# Nanobody design against RNA-binding protein 26

The target is isoform 6 of RNA-binding protein 26, possibly just one domain of it: MVSKMIIENFEALKSWLSKTLEPICDADPSALAKYVLALVKKDKSEKELKALCIDQLDVFLQKETQIFVEKLFDAVNTKSYLPPPEQPSSGSLKVEFFPHQEKDIKKEEVTICVNTLQVI

The starting nanobody is: QVQLQESGGGLVQAGGSLRLTCALSERLFSKLPTGWFRQPPGKEREFVASLSESGDITHYTDSVKGRFTISRDNAENTLYLQMNSLKTEDTAVYYCAAGGPVMTGDPDEYFYWGQGTQVTVSS

The two are predicted to dock like this:
């Protein structure tokens, strides 16, 4: 694989697709979102996937096709299809509290003590 | 919204015939496979027949083979379903649809749907 797109959350992307497609096509947005997701899951380079999407989506999106495809690949590469992080519950862990930082965990005890503000 | 419009439904005696007609936009008709689905009373929508965009490949559910014929008129962008030897179990709302590859009959692969026409077969 020369270049492979990384999709971290297929359900989030499907939701983003449905919302993005609804105003620009006359097809069922949920069905078309599922189809687009299937196209981008193929084991091909990003360049090949863009060309495939442009070719396959033209019948649905017509003049909007190229703009949409560029927007889609930008959203995947920048991860902007993911929902914004939710505010953590008060006193509850947020992702950034960061059980995933256990590499430095020993020190985090101190950090946690003052932590009401990140996560105020 | 009205990209596909069915007509030709009605009440018919068992053993009779009906021809359903679906008008499609030229864009969809020339580019996508087309097909017919039906929803019997109290049941989920089920596949009936499909036709490739070229018109060369057809597929039918087993219960209608030999009785139903799907066809198209390219000059009028019209899809047909000729239904012969009708049975009471053919009673349903019939839907015209347009979608991707013709093969599986999965309604989730069809992107455009008509509003349906009622077919009632009396004994």
């Amino acid at each position: 694989m020369v270049s492979k797109m990384i999709i971290e959350n297929f359900e989030a992307l499907k939701s983003w697709l449905s919302k993005t497609l609804e105003p620009i096509c006359d097809a069922d947005p949920s069905a078309l979102a599922k189809y687009v997701l299937a196209l981008v899951k193929k084991d091909k380079s990003e360049k090949e996937l863009k060309a495939l999407c442009i070719d396959q989506l033209d019948v649905f999106l017509q003049k909007e096709t190229q703009i949409f495809v560029e927007k889609l690949f930008d959203a995947v590469n920048t991860k902007s299809y993911l929902p914004p992080p939710e505010q953590p519950s008060s006193g509850s862990l947020k992702v950034e509290f960061f059980p995933h930082q256990e590499k430095d965990i020993k020190k985090e005890e101190v950090t946690i003590c003052v932590n009401t503000l990140q996560v105020i | 919204q009205v990209q596909l419009q069915e007509s030709g439904g009605g009440l018919v005696q068992a053993g009779g015939s009906l021809r359903l007609t679906c008008a499609l936009s030229e864009r969809l008709f020339s580019k996508l496979p087309t097909g017919w689905f039906r929803q019997p009373p109290g049941k989920e929508r089920e596949f009936v027949a499909s036709l490739s965009e070229s018109g060369d490949i057809t597929h039918y559910t087993d219960s209608v083979k030999g009785r139903f014929t799907i066809s198209r008129d390219n000059a009028e962008n019209t899809l047909y379903l000729q239904m012969n030897s009708l049975k009471t179990e053919d009673t349903a709302v019939y839907y015209c649809a347009a979608g991707g590859p013709v093969m599986t009959g999965d309604p989730d692969e069809y992107f455009y749907w008509g509003q349906g026409t009622q077919v009632t077969v009396s004994s």

The site combines a target loop carrying the acidic Asp26 and Asp28 with helical surface that presents Ala31, Lys34, Val59 and Phe60. The nanobody meets it through CDR1 and CDR3. All structures and binding outcomes here are model predictions, with no assay behind them. Numbering is sequential along each chain and follows no antibody scheme.

## CDR1 and CDR3 around the target's Asp26 and Phe60

Round 1 gives the binder aspartate in place of Arg27 and tyrosine in place of Phe111. Arg27 forms a salt bridge with the target's Asp26, hydrogen-bonds to its Val59 backbone and rests against its Gln62. Phe111 pairs backbones with the target's Asp28 and packs against its Ala31, Leu32, Tyr35 and Phe60. The variant underperforms the start in silico and is dropped. It has no reliable pose, but an acid facing Asp26 could turn attraction into repulsion.

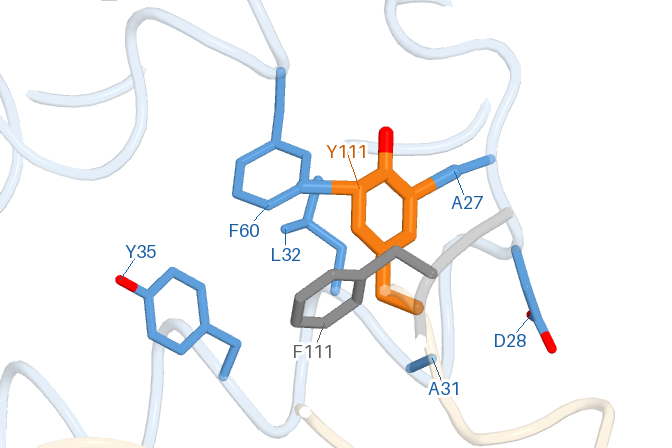
Tyrosine (orange) in place of Phe111 (gray), with target residues including Asp28, Tyr35 and Phe60 in blue. These views use one predicted model apiece and draw its polar contacts as dashes; the text counts only contacts that most of the models share.

Round 2 puts histidine in place of the binder's Leu32, which lies against the target's Val59 and Phe60, and phenylalanine in place of Tyr110, which grazes the target's Ala31. The pair is predicted to be deleterious. Its placement is uncertain, though a polar ring may suit that hydrophobic patch poorly.

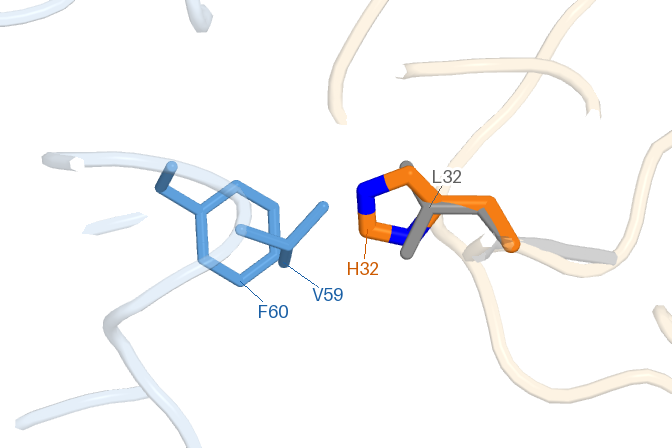
Histidine in place of the binder's Leu32, with the target's Val59 and Phe60.

Round 3 tries tryptophan in place of Arg27, the partner of the target's Asp26, and lysine in place of the closely packed Phe111. This comes out behind in the prediction, with no dependable pose. Tryptophan cannot form a salt bridge, and lysine may bring charge into nonpolar surroundings.

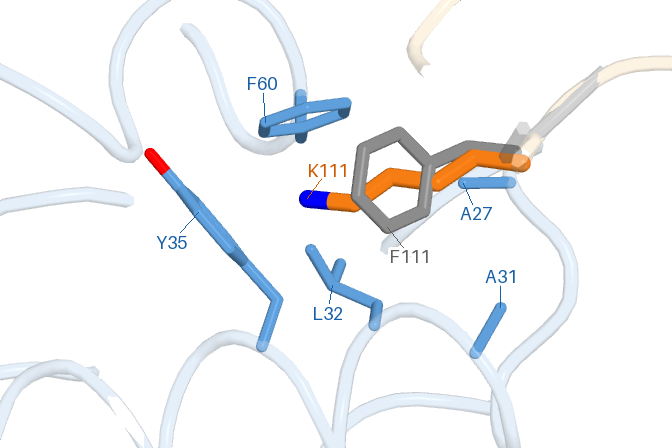
Lysine in place of Phe111, with the target's Ala31, Tyr35 and Phe60.

In round 4 the same binder residues change, with phenylalanine in place of the salt-bridging Arg27 and leucine in place of Phe111 beside the target's Phe60. The design underperforms in silico and cannot be docked with confidence. Leucine keeps position 111 hydrophobic, so the lost arginine is a plausible cause.

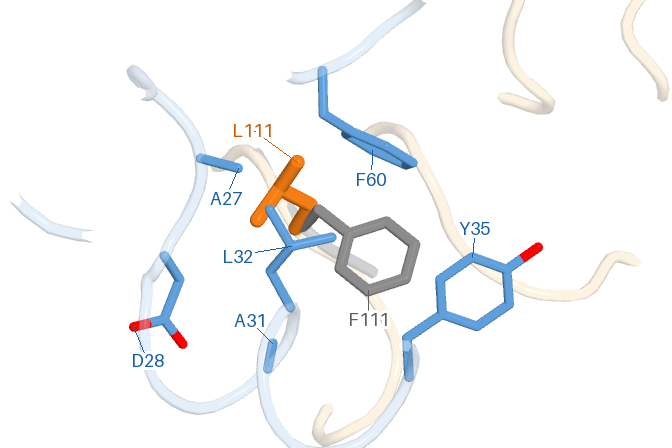
Leucine in place of Phe111, with the target's Asp28, Tyr35 and Phe60.

Round 5 combines lysine in place of Arg27, phenylalanine in place of Tyr110 and valine in place of Tyr112. The binder's Tyr112 hydrogen-bonds to the target's Asp26 and packs against Asp26, Ala27 and Phe60. The combination is predicted to be deleterious, and its pose is unresolved. Lysine keeps the charge but has less reach than arginine, while valine lacks both ring and hydroxyl, so the hold on Asp26 may suffer.

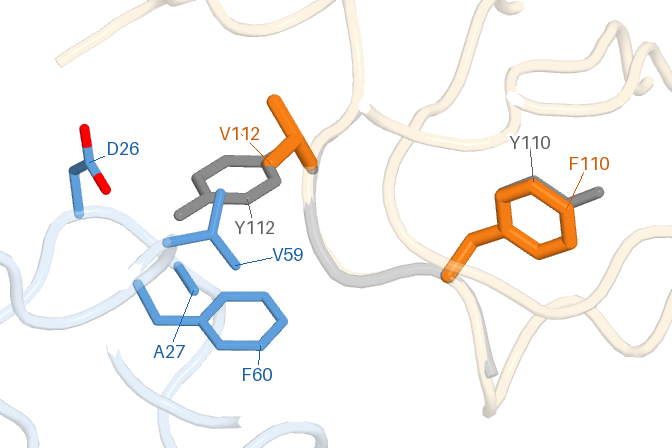
Valine in place of Tyr112 and phenylalanine in place of Tyr110, with the target's Asp26 and Phe60.

Round 6 introduces histidine in place of Phe111 and lysine in place of Tyr112, both of which touch the target's Phe60. The variant comes out behind in the prediction and has no trustworthy pose. Lysine could in principle pair with Asp26, but may be a poor substitute for tyrosine's flat packing surface.

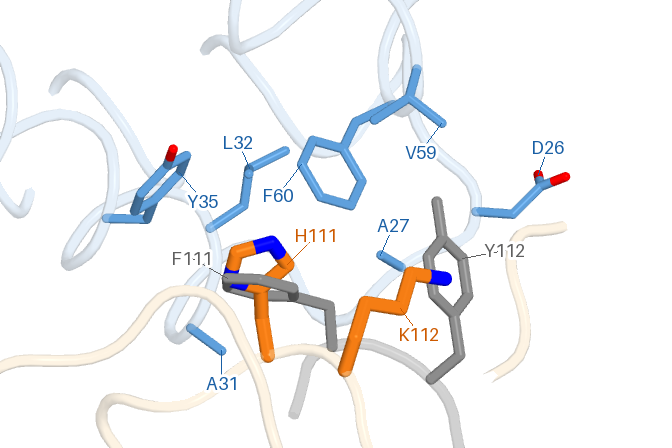
Histidine in place of Phe111 and lysine in place of Tyr112, with the target's Asp26 and Phe60.

Round 7 uses asparagine in place of Arg27, which spans the target's Asp26 and Val59, and tyrosine in place of Phe111, next to its Asp28. The result underperforms in silico, without a settled placement. Short, neutral asparagine probably cannot span that gap.

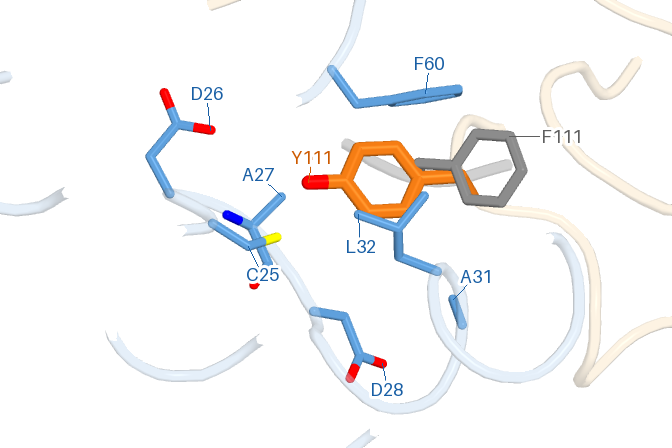
Tyrosine in place of Phe111, with the target's Ala27, Asp28 and Phe60.

Round 8 changes the binder's partners of Asp26, with isoleucine in place of Arg27 and asparagine in place of Tyr112. The prediction puts it behind, and its pose is doubtful. Losing the salt bridge and the aromatic ring together may leave the target loop poorly anchored.

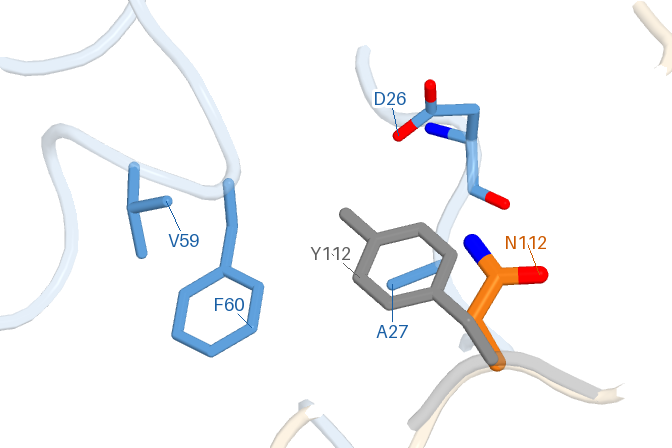
Asparagine in place of Tyr112, with the target's Asp26, Ala27 and Phe60.

Round 9 has isoleucine in place of the salt-bridging Arg27, phenylalanine in place of the lightly touching Tyr110 and tyrosine in place of the well-packed Phe111. These changes are predicted to be deleterious, and no clear pose emerges. The aromatic swaps only move a hydroxyl, which makes Arg27 the likelier cause, though it is not isolated.

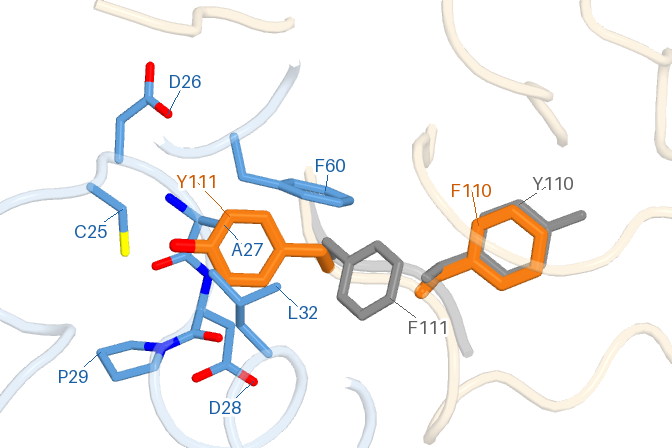
Tyrosine in place of Phe111 and phenylalanine in place of Tyr110, with the target's Asp26, Asp28 and Phe60.

Round 10 places lysine in place of Tyr110, near the target's Ala31, and aspartate in place of Tyr112, which bonds to its Asp26. The variant underperforms in silico, so the start remains the best design so far. The pose is unreliable, but repulsion between the new aspartate and Asp26 is a reasonable guess.

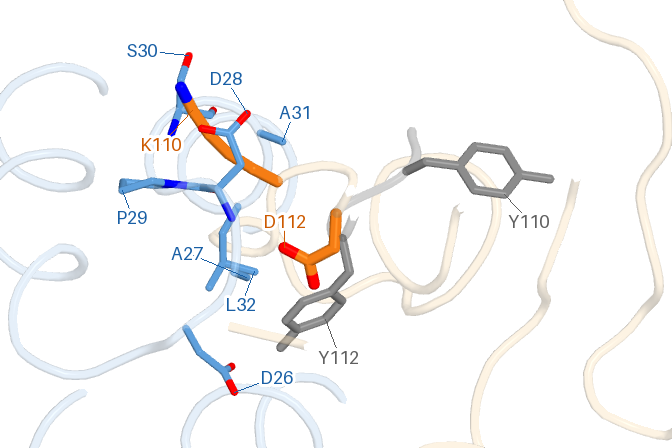
Aspartate in place of Tyr112 and lysine in place of Tyr110, with the target's Asp26, Asp28 and Ala31.

## CDR3 beside the target's Lys34

Round 11 brings arginine in place of the binder's Ser30, which has no lasting target contact, and serine in place of Asp108, which only brushes the target's Ala31 and Lys34. The pair outperforms the start in silico and is carried forward. Ser108 now hydrogen-bonds to Lys34, while Arg30 stays unengaged. A small hydroxyl may fit here better than the loosely placed acid, although the added positive charge could also help near an acidic site.

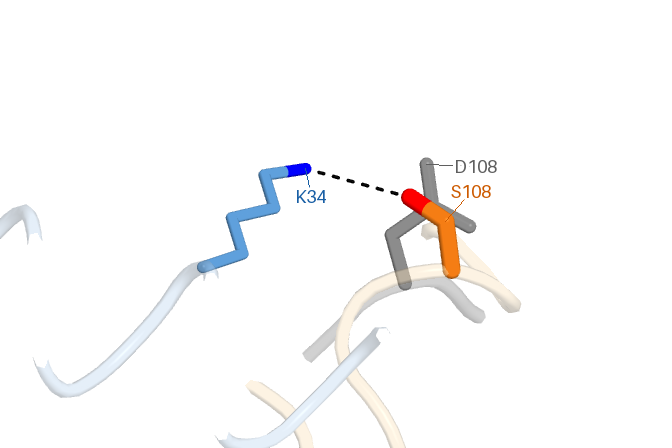
Serine in place of Asp108, with the target's Lys34.

Round 12 adds aspartate in place of Glu109, which forms a salt bridge with the target's Lys34, and alanine in place of Phe111, whose ring lies against the target's Ala31, Leu32, Tyr35 and Phe60. The variant comes out far ahead in the prediction and becomes the best design so far. Asp109 keeps the salt bridge. Ala111 keeps the backbone bond to Asp28 but packs only against Phe60.

Reduced packing does not itself explain the gain. A smaller side chain may let CDR3 settle, or the shorter acid may hold Lys34 more firmly. The ring is evidently dispensable here, and every earlier change at 111 came with the loss of Arg27 or Tyr112.

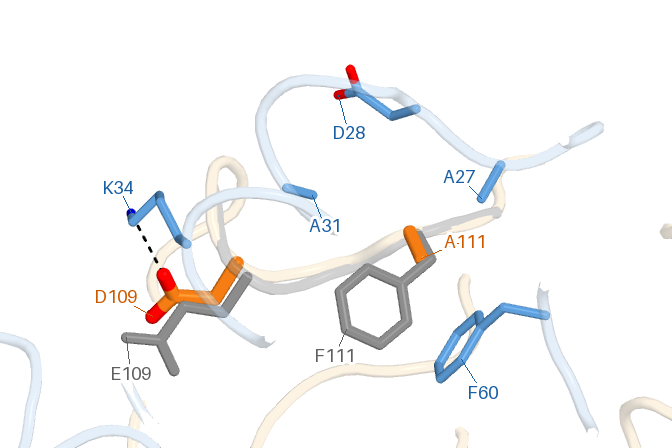
Alanine in place of Phe111 and aspartate in place of Glu109, with the target's Asp28, Lys34 and Phe60.

## CDR1 along the target's Val59

Round 13 tests isoleucine in place of the binder's Leu32, which sits on the target's Val59 and Phe60, and aspartate in place of Ile57, a CDR2 residue with no persistent contact. The pair is predicted to be roughly neutral and is not kept. Ile32 covers the same patch, Asp57 stays uninvolved, and the binder's Gln3 gains a hydrogen bond to the target's Asp26. Either aliphatic shape seems to serve at position 32.

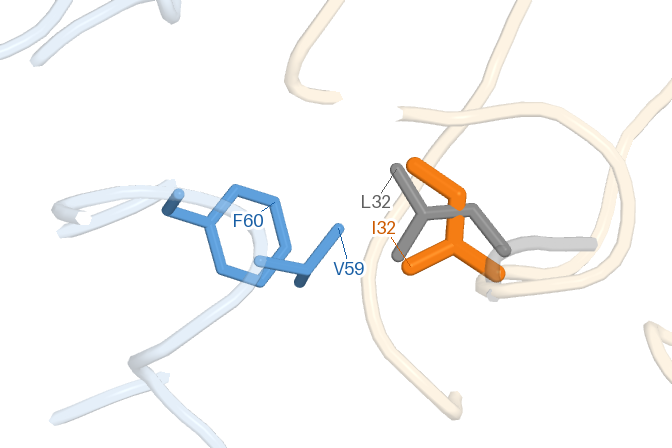
Isoleucine in place of the binder's Leu32, with the target's Val59 and Phe60.

Round 14 sets arginine in place of Lys31, proline in place of Glu53 and leucine in place of Met103. Of these binder residues, only Lys31 has a steady contact, against the target's Val59. The changes are predicted to be beneficial, and all are kept. Arg31 still packs on Val59 and adds a hydrogen bond to the target's Asp55 backbone, probably thanks to its longer reach. Pro53 and Leu103 make no stable contact, but could contribute through loop shape.

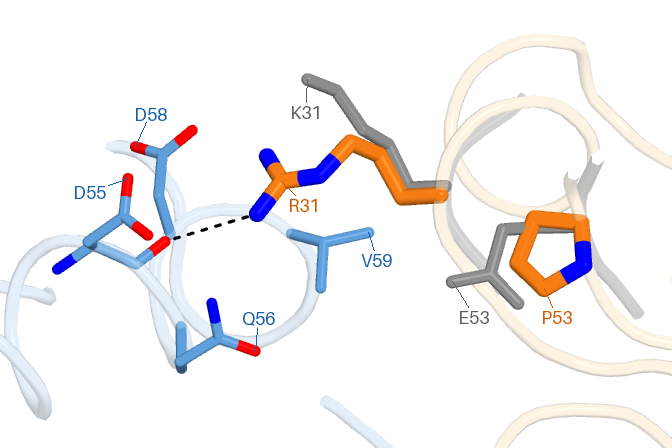
Arginine in place of Lys31 and proline in place of Glu53, with the target's Asp55 and Val59.

## CDR3 near the target's Val119

Round 15 puts serine in place of Gly100 and isoleucine in place of Pro101, binder residues that just skim the target's Val119. The variant falls far behind the best design so far in the prediction and loses a credible pose. Such light contacts hardly explain this. Glycine's backbone freedom and proline's rigidity may instead shape CDR3.

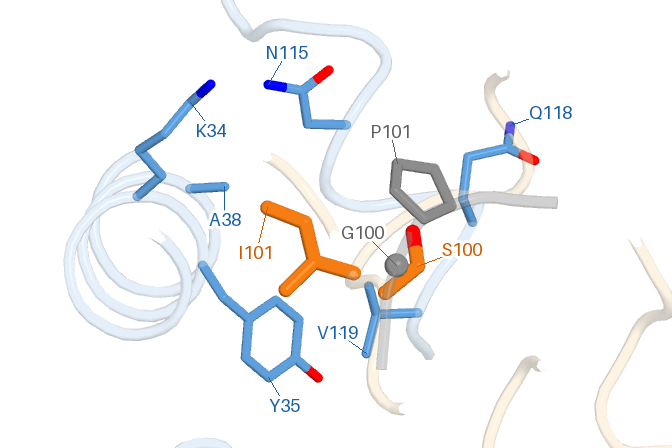
Isoleucine in place of Pro101 and serine in place of Gly100, with the target's Tyr35 and Val119.

Round 16 pairs isoleucine in place of Pro101, at the edge of the target's Val119, with aspartate in place of Gly105, which has no regular contact. It underperforms by a wide margin in silico, cannot be placed reliably and is discarded. The shared proline change is suspect, but both variants also remove a glycine.

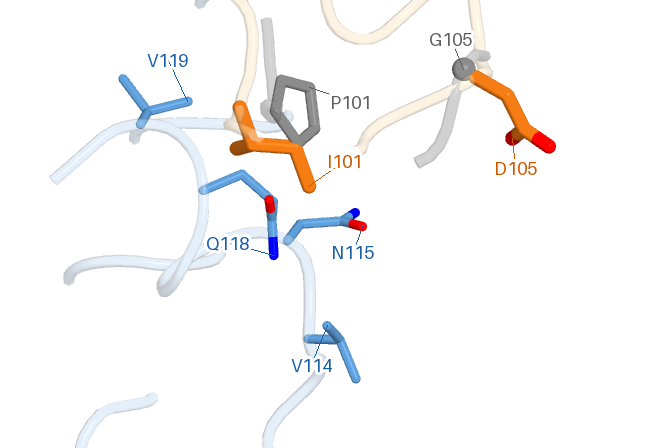
Isoleucine in place of Pro101 and aspartate in place of Gly105, with the target's Asn115 and Val119.

## What the target wants

The best design overall comes from round 14: QVQLQESGGGLVQAGGSLRLTCALSERLFRRLPTGWFRQPPGKEREFVASLSPSGDITHYTDSVKGRFTISRDNAENTLYLQMNSLKTEDTAVYYCAAGGPVLTGDPSDYAYWGQGTQVTVSS

It adds Arg30, Arg31, Pro53, Leu103, Ser108, Asp109 and Ala111 to the starting nanobody. It comes out far ahead of the start in the prediction, with a confidently modelled interface.

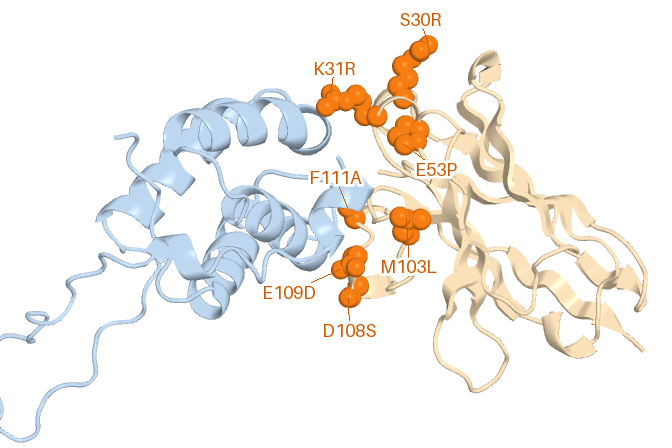
The final complex, with the target pale blue, the binder pale orange and side chains that differ from the start as orange spheres.

The predictions favor holding the target's Asp26 with the binder's Arg27 and Tyr112. In CDR1 they favor arginine at 31 to reach the target's Asp55 backbone and leucine or isoleucine at 32 against its Val59 and Phe60, with Pro33 resting on its Val119. In CDR3 they favor a small hydroxyl at 108 and an acid at 109 for the target's Lys34, and alanine at 111, whose backbone pairs with its Asp28.

They disfavor replacing the binder's Arg27 or Tyr112, putting histidine at 32, or disturbing Gly100, Pro101 and Gly105. Every round combines changes, so these preferences for individual positions remain inferences.